The starting design is an antibody Fv that sits against the helices and a connecting loop of a helix-turn-helix transcriptional regulator from Pseudonocardiaceae. Every structure and binding effect described here is computed; nothing is measured.

Target: MDPQGVMEDDRVRALLRALVRRVHELGPSGGVPLLDTEELGVRCLLLPMNPEPVDVLSPREREIARMVGLGHTNKMIAAVLEISLYTVSTHLRRIFAKLDVSTRAAMVAVLSDNHGLPKSG

Starting design, numbered sequentially along each chain: VH: QVQLVQSGSELKKPGASVKVSCKASGYNFRDYFINWVRQAPGQGLEWMGWIDPFTGEPTYAQGFTGRFVFSLDTSVSTAYLQISSLKAEDTAVYYCARFYLDDFDDEDDEDSEDVWGQGTTVTVSS VL: DIQMTQSPSTLSASVGDRVTITCRASQSVYKWLAWYQQKPGKAPKLLIYKASTLASGVPSRFSGSGSGTEFTLTISSLQPDDFATYYCQQDFYTTLTFGQGTKLEIK

Structure prediction before any mutation:
């Protein structure tokens, strides 16, 4: 049981967006936390989220990575996306570089762990 | 701007070796394969293969799996073609190239560009 | 490997002519066919990719057509700057192949 019902309120969500936007504009650059105060009778803590590995990929790279995760060969990816095998190969190398992996299996493992429910961390 | 600049022309004797350099600028070197293309005098273009600048792994066309070696120095964004045991038939212009990608419909207009080095003439004569 | 065969090997034409160059692949390359222009002492320049799409900055008098194994480059009204050698290239497979070239000469 959690406060998810509070977050579903449109007005609460709007206020939170405005708060985060304003705190960002005032710019404690790179600092952690972005906001930490108790003066309102509660502790208000804003922490930046770490980027997910998928977030470093372009939309086309995500699409190709998804197809690799489904077991598609480069030729099948080329056929579905209507692009050349040369272009598929180039995008895979860009994905590998961005994720610091060297195999399709390693790429899938990195993206699957970060796309699923956080079990261990 | 995206450029590939090759080393200067070479005059060699049979049996020697040559190393042609191809220095990239204006883009992220690790994002594109570097292709090598040969053109013998009066002849057409011949794709020799490519090298993956992230892993350093080369792919060679049929007929180029012996005396031809692709390599990289990523610290200076440079690709190399080395030809050992030179023969007269190796006399040619050698190009490096970054070929276009065919799925650049939104954000990567740079991918639509083919970029070629100016060519390096290797002459092998006794 | 895929063999790419161009015809004619040499073509003589005058300014203003419509010229056509053909390229035949030994097996299907679908629509992944590029056309290059090369002038003496210069690197090749991409004209057309995916059989019919003009590369950036290429004049509209150039056009390409075809799929599978047979492709055509057409120049609708030849200009002095168009005298060059033209190459087709298949770029579907991971081993790329050029045709042998067609030299377009002034008549």
């Amino acid at each position: 049981m959690d406060p998810q019902g509070v977050m579903e309120d449109d007005r609460v969500r709007a206020l939170l967006r405005a708060l985060v936007r304003r705190v960002h504009e005032l710019g404690p650059s790179g600092g952690v936390p972005l906001l930490d105060t108790e003066e309102l009778g509660v502790r208000c803590l804003l922490l930046p989220m770490n980027p997910e590995p998928v977030d470093v990929l372009s939309p086309r790279e995500r699409e190709i990575a998804r197809m690799v995760g489904l077991g598609h060969t480069n030729k099948m990816i080329a056929a579905v996306l209507e692009i050349s095998l040369y272009t598929v190969s180039t995008h895979l190398r860009r994905i590998f570089a961005k994720l610091d992996v060297s195999t399709r299996a390693a790429m899938v493992a990195v993206l699957s762990d970060n796309h699923g429910l956080p079990k261990s961390g | 701007q995206v450029q590939l600049v090759q080393s200067g022309s070479e005059l060699k004797k049979p049996g020697a070796s040559v190393k042609v350099s191809c220095k990239a600028s204006g883009y992220n070197f690790r994002d594109y394969f570097i292709n090598w293309v040969r053109q013998a005098p009066g002849q057409g273009l011949e794709w020799m293969g490519w090298i993956d600048p992230f892993t350093g792994e080369p792919t060679y066309a049929q007929g180029f799996t012996g005396r031809f070696v692709f390599s990289l120095d990523t610290s200076v964004s440079t690709a190399y073609l080395q030809i050992s045991s030179l023969k007269a038939e190796d006399t040619a212009v050698y190009y490096c190239a970054r070929f276009y990608l065919d799925d650049f419909d939104d954000e990567d207009d740079e991918d639509s560009e083919d970029v070629w080095g100016q060519g390096t003439t290797v002459t092998v004569s006794s | 490997d895929i063999q790419m065969t161009q015809s004619p090997s040499t073509l003589s034409a005058s300014v203003g002519d419509r010229v056509t160059i053909t390229c035949r692949a030994s097996q299907s390359v679908y629509k992944w066919l590029a056309w290059y222009q090369q002038k003496p002492g210069k690197a090749p320049k991409l004209l057309i990719y995916k059989a019919s799409t003009l590369a950036s900055g290429v004049p509209s008098r150039f056009s390409g057509s075809g799929s599978g194994t047979e492709f055509t480059l057409t120049i609708s009204s030849l200009q002095p700057d168009d005298f060059a050698t033209y190459y087709c290239q298949q770029d579907f497979y991971t081993t790329l192949t050029f045709g042998q070239g067609t030299k377009l000469e002034i008549k």

Target Y86 is surrounded by VH F33, W50, F99 and L101, with a hydrogen bond from VH N35. VH D52 and E57 form salt bridges with target R93, VH D103 pairs with target R60, and VH D102 hydrogen-bonds to target S84 and T87. VL W32, F92 and Y93 cover the target from E82 to L85. Each trial is compared with the parent, the best design so far.

What happens with D to R at VH position 102 and Y to R at VL position 93? Besides its hydrogen bonds, the aspartate contacts target I83, while the tyrosine rests on target L85.

Prediction: The variant ranks far worse and cannot be placed reliably. Added positive charge probably suits this arginine-rich site poorly, though either mutation could be responsible.

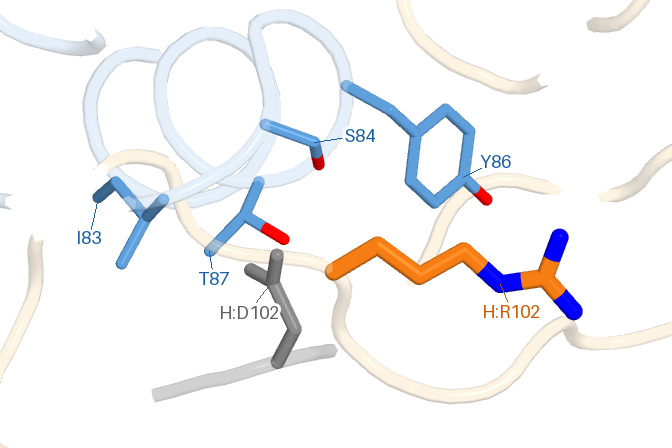
D to R at VH position 102, overlaid on the parent's pose, with the old side chain gray, the new one orange, and target I83, S84, Y86 and T87 blue. These views use one predicted model apiece and draw its polar contacts as dashes; a bond that most other predictions lack is treated as absent in the text.

How does the design respond to N to S at VH position 35 and F to M at VH position 99? Both original residues meet target Y86, one through a hydrogen bond and one through packing.

Prediction: Predicted binding is reduced, and the pose is uncertain. A shorter serine and a flexible methionine may cradle the target's ring less well.

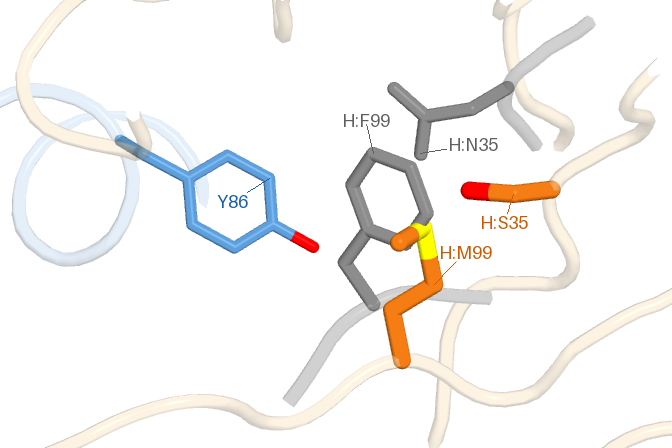
N to S at VH position 35 and F to M at VH position 99, beside target Y86.

What follows from F to L at VH position 54 and D to N at VH position 102? The ring touches target A97, and the acid bonds to target T87 and the S84 backbone.

Prediction: This pair ranks lower, with no dependable pose. Asparagine keeps aspartate's shape without its charge, which may weaken those bonds, but the lost ring could also matter.

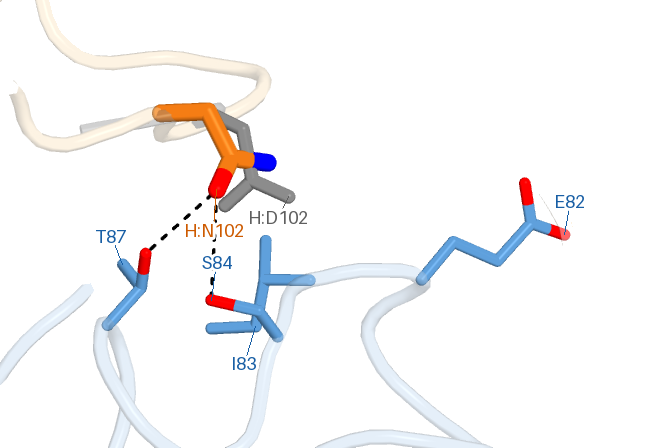
D to N at VH position 102, with target E82, I83, S84 and T87.

What about D to G at VH position 52 and Y to H at VL position 93? The aspartate pairs with target R93, and the tyrosine lies against target L85.

Prediction: The design ranks far lower, and its placement is unresolved. Losing both a salt bridge and some hydrophobic cover is a plausible cause.

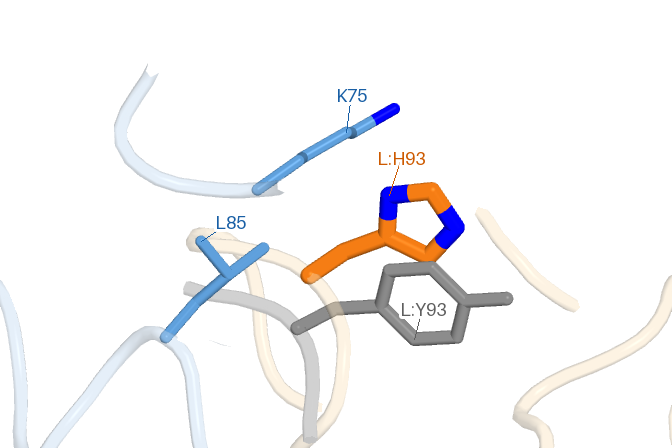
Y to H at VL position 93, near target K75 and L85.

What if neighbouring rings trade places, with Y to F at VH position 32 and F to Y at VH position 33? The first grazes target R94, while the second contacts target Y86, S89, T90 and R93.

Prediction: Predicted binding is essentially unchanged, so the parent stays. VH F32 makes only glancing contacts, and VH Y33 loses target T90. Elsewhere, VH D105 pairs with target R60 and the VL D91 backbone bonds to target S84, so gains and losses may cancel.

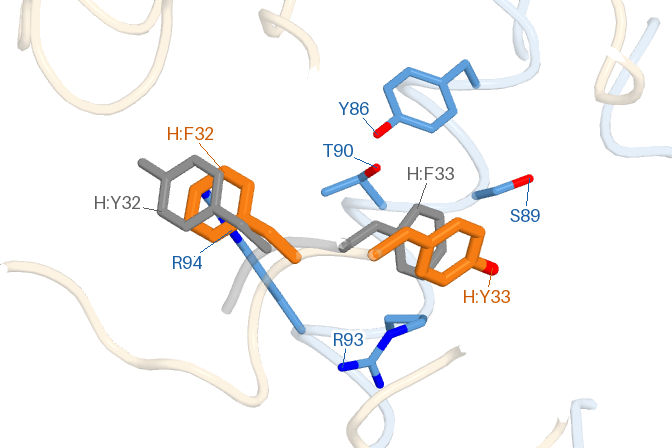
Y to F at VH position 32 and F to Y at VH position 33, with target Y86, S89, T90, R93 and R94.

How do F to L at VH position 33 and F to Y at VL position 92 fare? The VH ring spans target Y86, S89, T90 and R93; the VL residue holds target L85 through packing and a bond between backbones.

Prediction: The variant ranks better and becomes the parent. VH L33 touches only target Y86, while VL Y92 adds contact with target S84 and a backbone bond to Y86. Target R93 loses its salt bridge to VH D52 and meets VH W50. A closer fit around the target loop may explain the gain, but this trial isolates neither mutation.

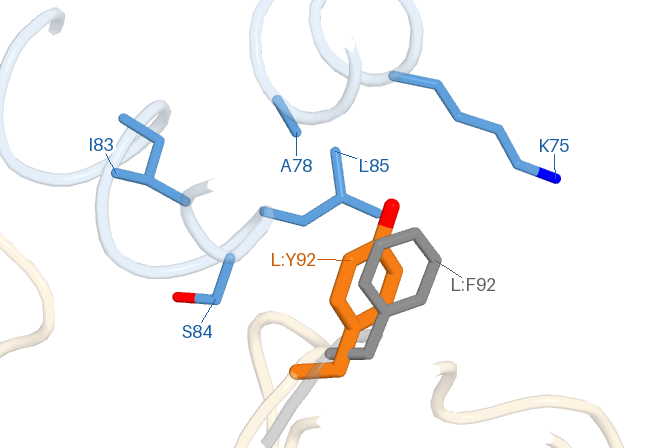
F to Y at VL position 92, with target K75, A78, I83, S84 and L85.

Where do F to Y at VH position 54 and Y to F at VL position 92 lead? In the parent, VH F54 lies against target R94, A97 and K98, and VL Y92 engages target S84, L85 and Y86.

Prediction: The result ranks worse. The pose shifts, VH Y54 retains only target R94, and VH D102 loses its bonds to target S84. VL F92 keeps the tyrosine's contacts, yet either change of hydroxyl could underlie the shift.

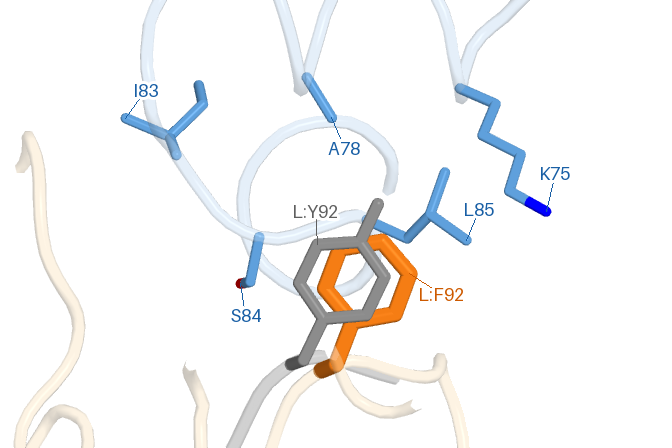
Y to F at VL position 92, among target K75, A78, I83, S84 and L85.

What does Y to E at VL position 93 do alone? The tyrosine's partner is target L85.

Prediction: Predicted binding is sharply reduced, and no clear pose emerges. Here one mutation is responsible, probably because a charged carboxylate is a poor substitute for a ring against leucine.

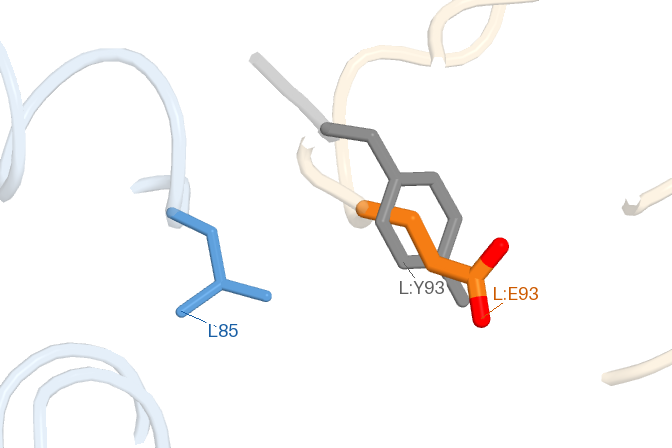
Y to E at VL position 93, next to target L85.

What comes of D to N at VH position 102 with Y to I at VL position 92? The aspartate touches target I83 and bonds to S84 and T87; the tyrosine runs along target S84 to Y86.

Prediction: This variant ranks far worse and lacks a trustworthy pose. Isoleucine branches near the backbone and might disturb its pairing with the target, while asparagine may accept hydrogen bonds less strongly.

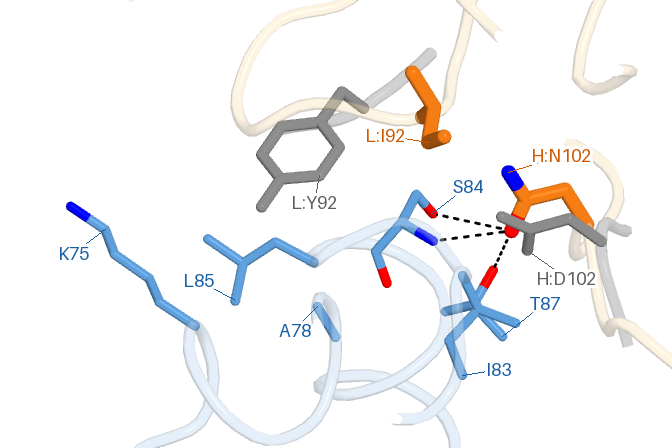
D to N at VH position 102 and Y to I at VL position 92, with target K75, A78, I83, S84, L85 and T87.

How about D to L at VH position 52 and D to K at VH position 102? The first acid now pairs with target R94, and the second bonds to target S84 and T87.

Prediction: It ranks lower. VH L52 leans on target R93, VH K102 only brushes target T87, and VH F54 and T55 lose target R94. New contacts from VH L33 to target T90 and VL D91 to target S84 apparently cannot offset removing acids beside a basic surface.

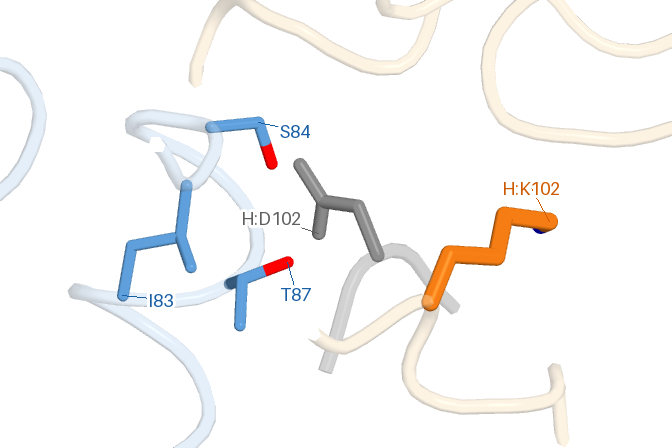
D to K at VH position 102, with target I83, S84 and T87.

What is the effect of D to G at VH position 52 and D to N at VL position 91? The former bridges to target R94; the latter scarcely reaches target S84 and Y86.

Prediction: Predicted binding is greatly reduced, leaving the arrangement uncertain. The missing salt bridge is a likely contributor, although the VL charge could matter too.

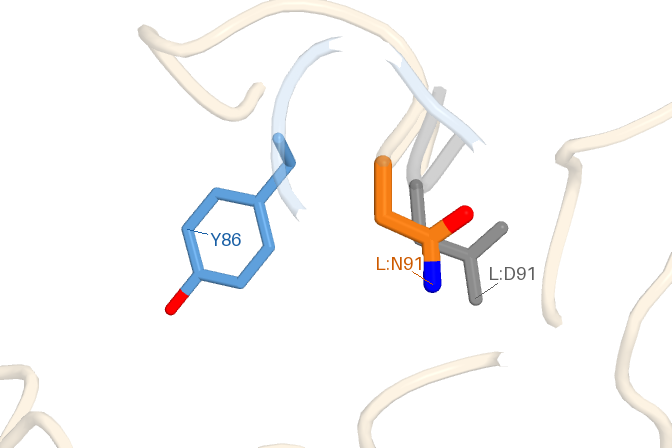
D to N at VL position 91, near target Y86.

How does the interface take D to I at VH position 102 and Y to L at VL position 92? The original residues both touch target S84, with the acid also bonding to target T87 and the tyrosine's backbone to target L85 and Y86.

Prediction: The pair ranks much lower, without a settled pose. Isoleucine's side chain cannot hydrogen-bond and leucine lacks a flat ring, so both may loosen the hold on this stretch.

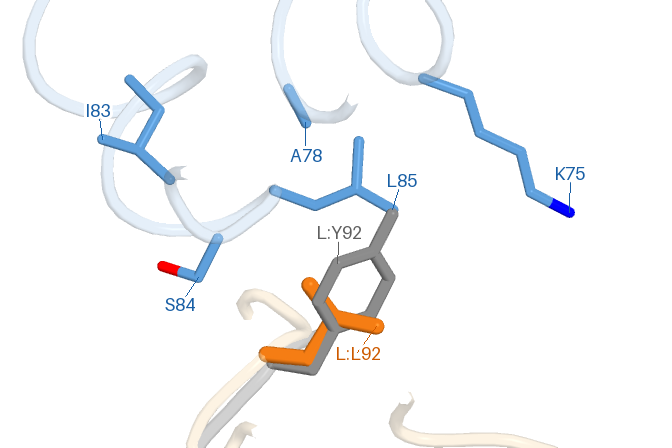
Y to L at VL position 92, overlaid on the parent's pose, with target K75, A78, I83, S84 and L85.

What results from L to N at VH position 33 and D to G at VH position 103? The leucine contacts target Y86, and the aspartate pairs with target R60 and bonds to H91.

Prediction: Predicted binding is improved, and both mutations carry forward. VH N33 hydrogen-bonds to target Y86, as does VH D102, which leaves target I83 and S84. VH G103 has no lasting contact, but VH F104 now meets target T90 and H91. Glycine may let the loop rearrange, though its share cannot be separated from asparagine's.

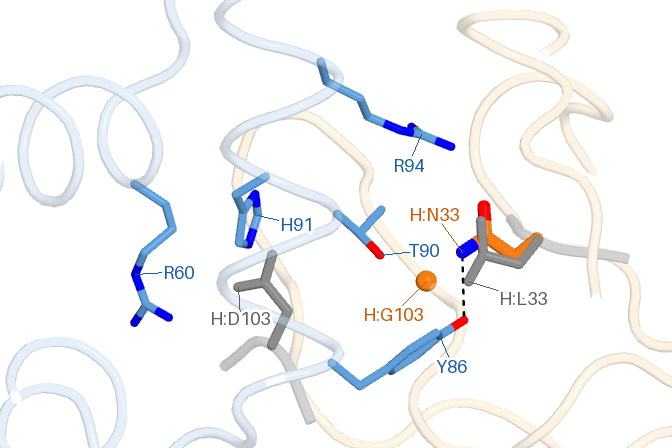
L to N at VH position 33 and D to G at VH position 103, with target R60, Y86, T90, H91 and R94.

What does Y to F at VL position 92 do by itself? The tyrosine still touches target S84 and L85 and pairs with the backbone of L85 and Y86.

Prediction: The design ranks worse. VL F92 keeps those contacts and adds target A78, while VH E57 gains a salt bridge to target R93 and VL D91 a bond to target S84. The hydroxyl is favored, but the contacts do not explain why.

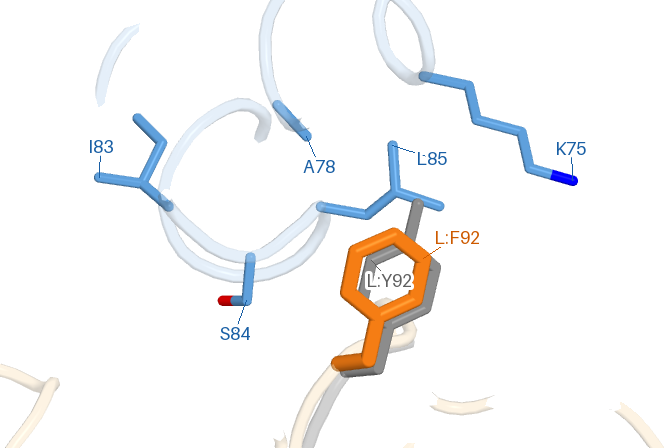
Y to F at VL position 92, beside target K75, A78, I83, S84 and L85.

What happens when a branch moves, with L to I at VH position 101? The leucine sits against target Y86.

Prediction: This variant ranks higher and is kept. VH I101 still contacts target Y86, now joined in packing by VH D102. VH E110 meets target T87 and VH E57 pairs with target R93, while VH F104 loses target H91. The benefit may come indirectly, through the loop's shape.

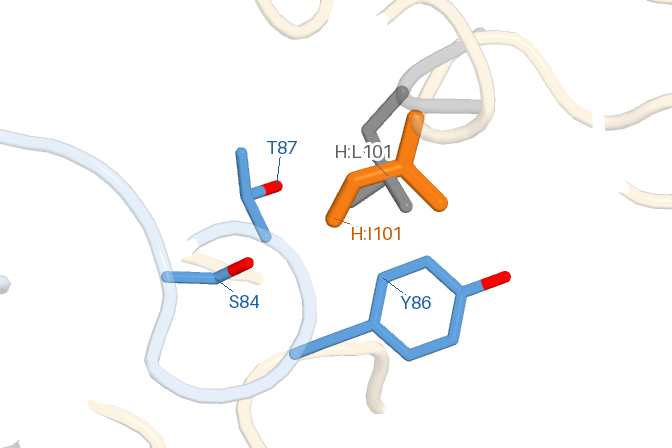
L to I at VH position 101, with target S84, Y86 and T87.

The best design overall carries VH N33, I101 and G103 with VL Y92. It ranks far better than the start, and its interface is modelled with confidence.

Final design: VH: QVQLVQSGSELKKPGASVKVSCKASGYNFRDYNINWVRQAPGQGLEWMGWIDPFTGEPTYAQGFTGRFVFSLDTSVSTAYLQISSLKAEDTAVYYCARFYIDGFDDEDDEDSEDVWGQGTTVTVSS VL: DIQMTQSPSTLSASVGDRVTITCRASQSVYKWLAWYQQKPGKAPKLLIYKASTLASGVPSRFSGSGSGTEFTLTISSLQPDDFATYYCQQDYYTTLTFGQGTKLEIK

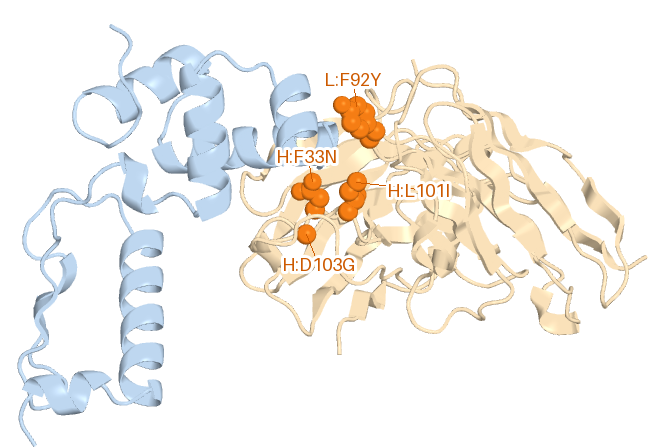
The final complex, with the target pale blue, the binder pale orange, and side chains that differ from the start as orange spheres.

So what does this target want? The predictions favor enclosing target Y86 with hydrophobic side chains at VH W50, I101 and F104 and VL L96, plus hydrogen bonds from VH N33 and D102. They favor acids facing the target's arginines: VH D52 at R94, VH E57 at R93 and VH D109 at R60. In the final model, with glycine at VH 103, VH D109 takes over that position's former partners, and VH E110 bonds to target S84 and T87. Along target E82 to L85, the favored design presents aromatic rings at VL W32, Y92 and Y93.

The predictions argue against phenylalanine at VL 92 and glutamate at VL 93, each tested alone. Aliphatic residues at VL 92 and replacements of VH D52 or D102 also rank lower every time, although that evidence comes only from paired mutations.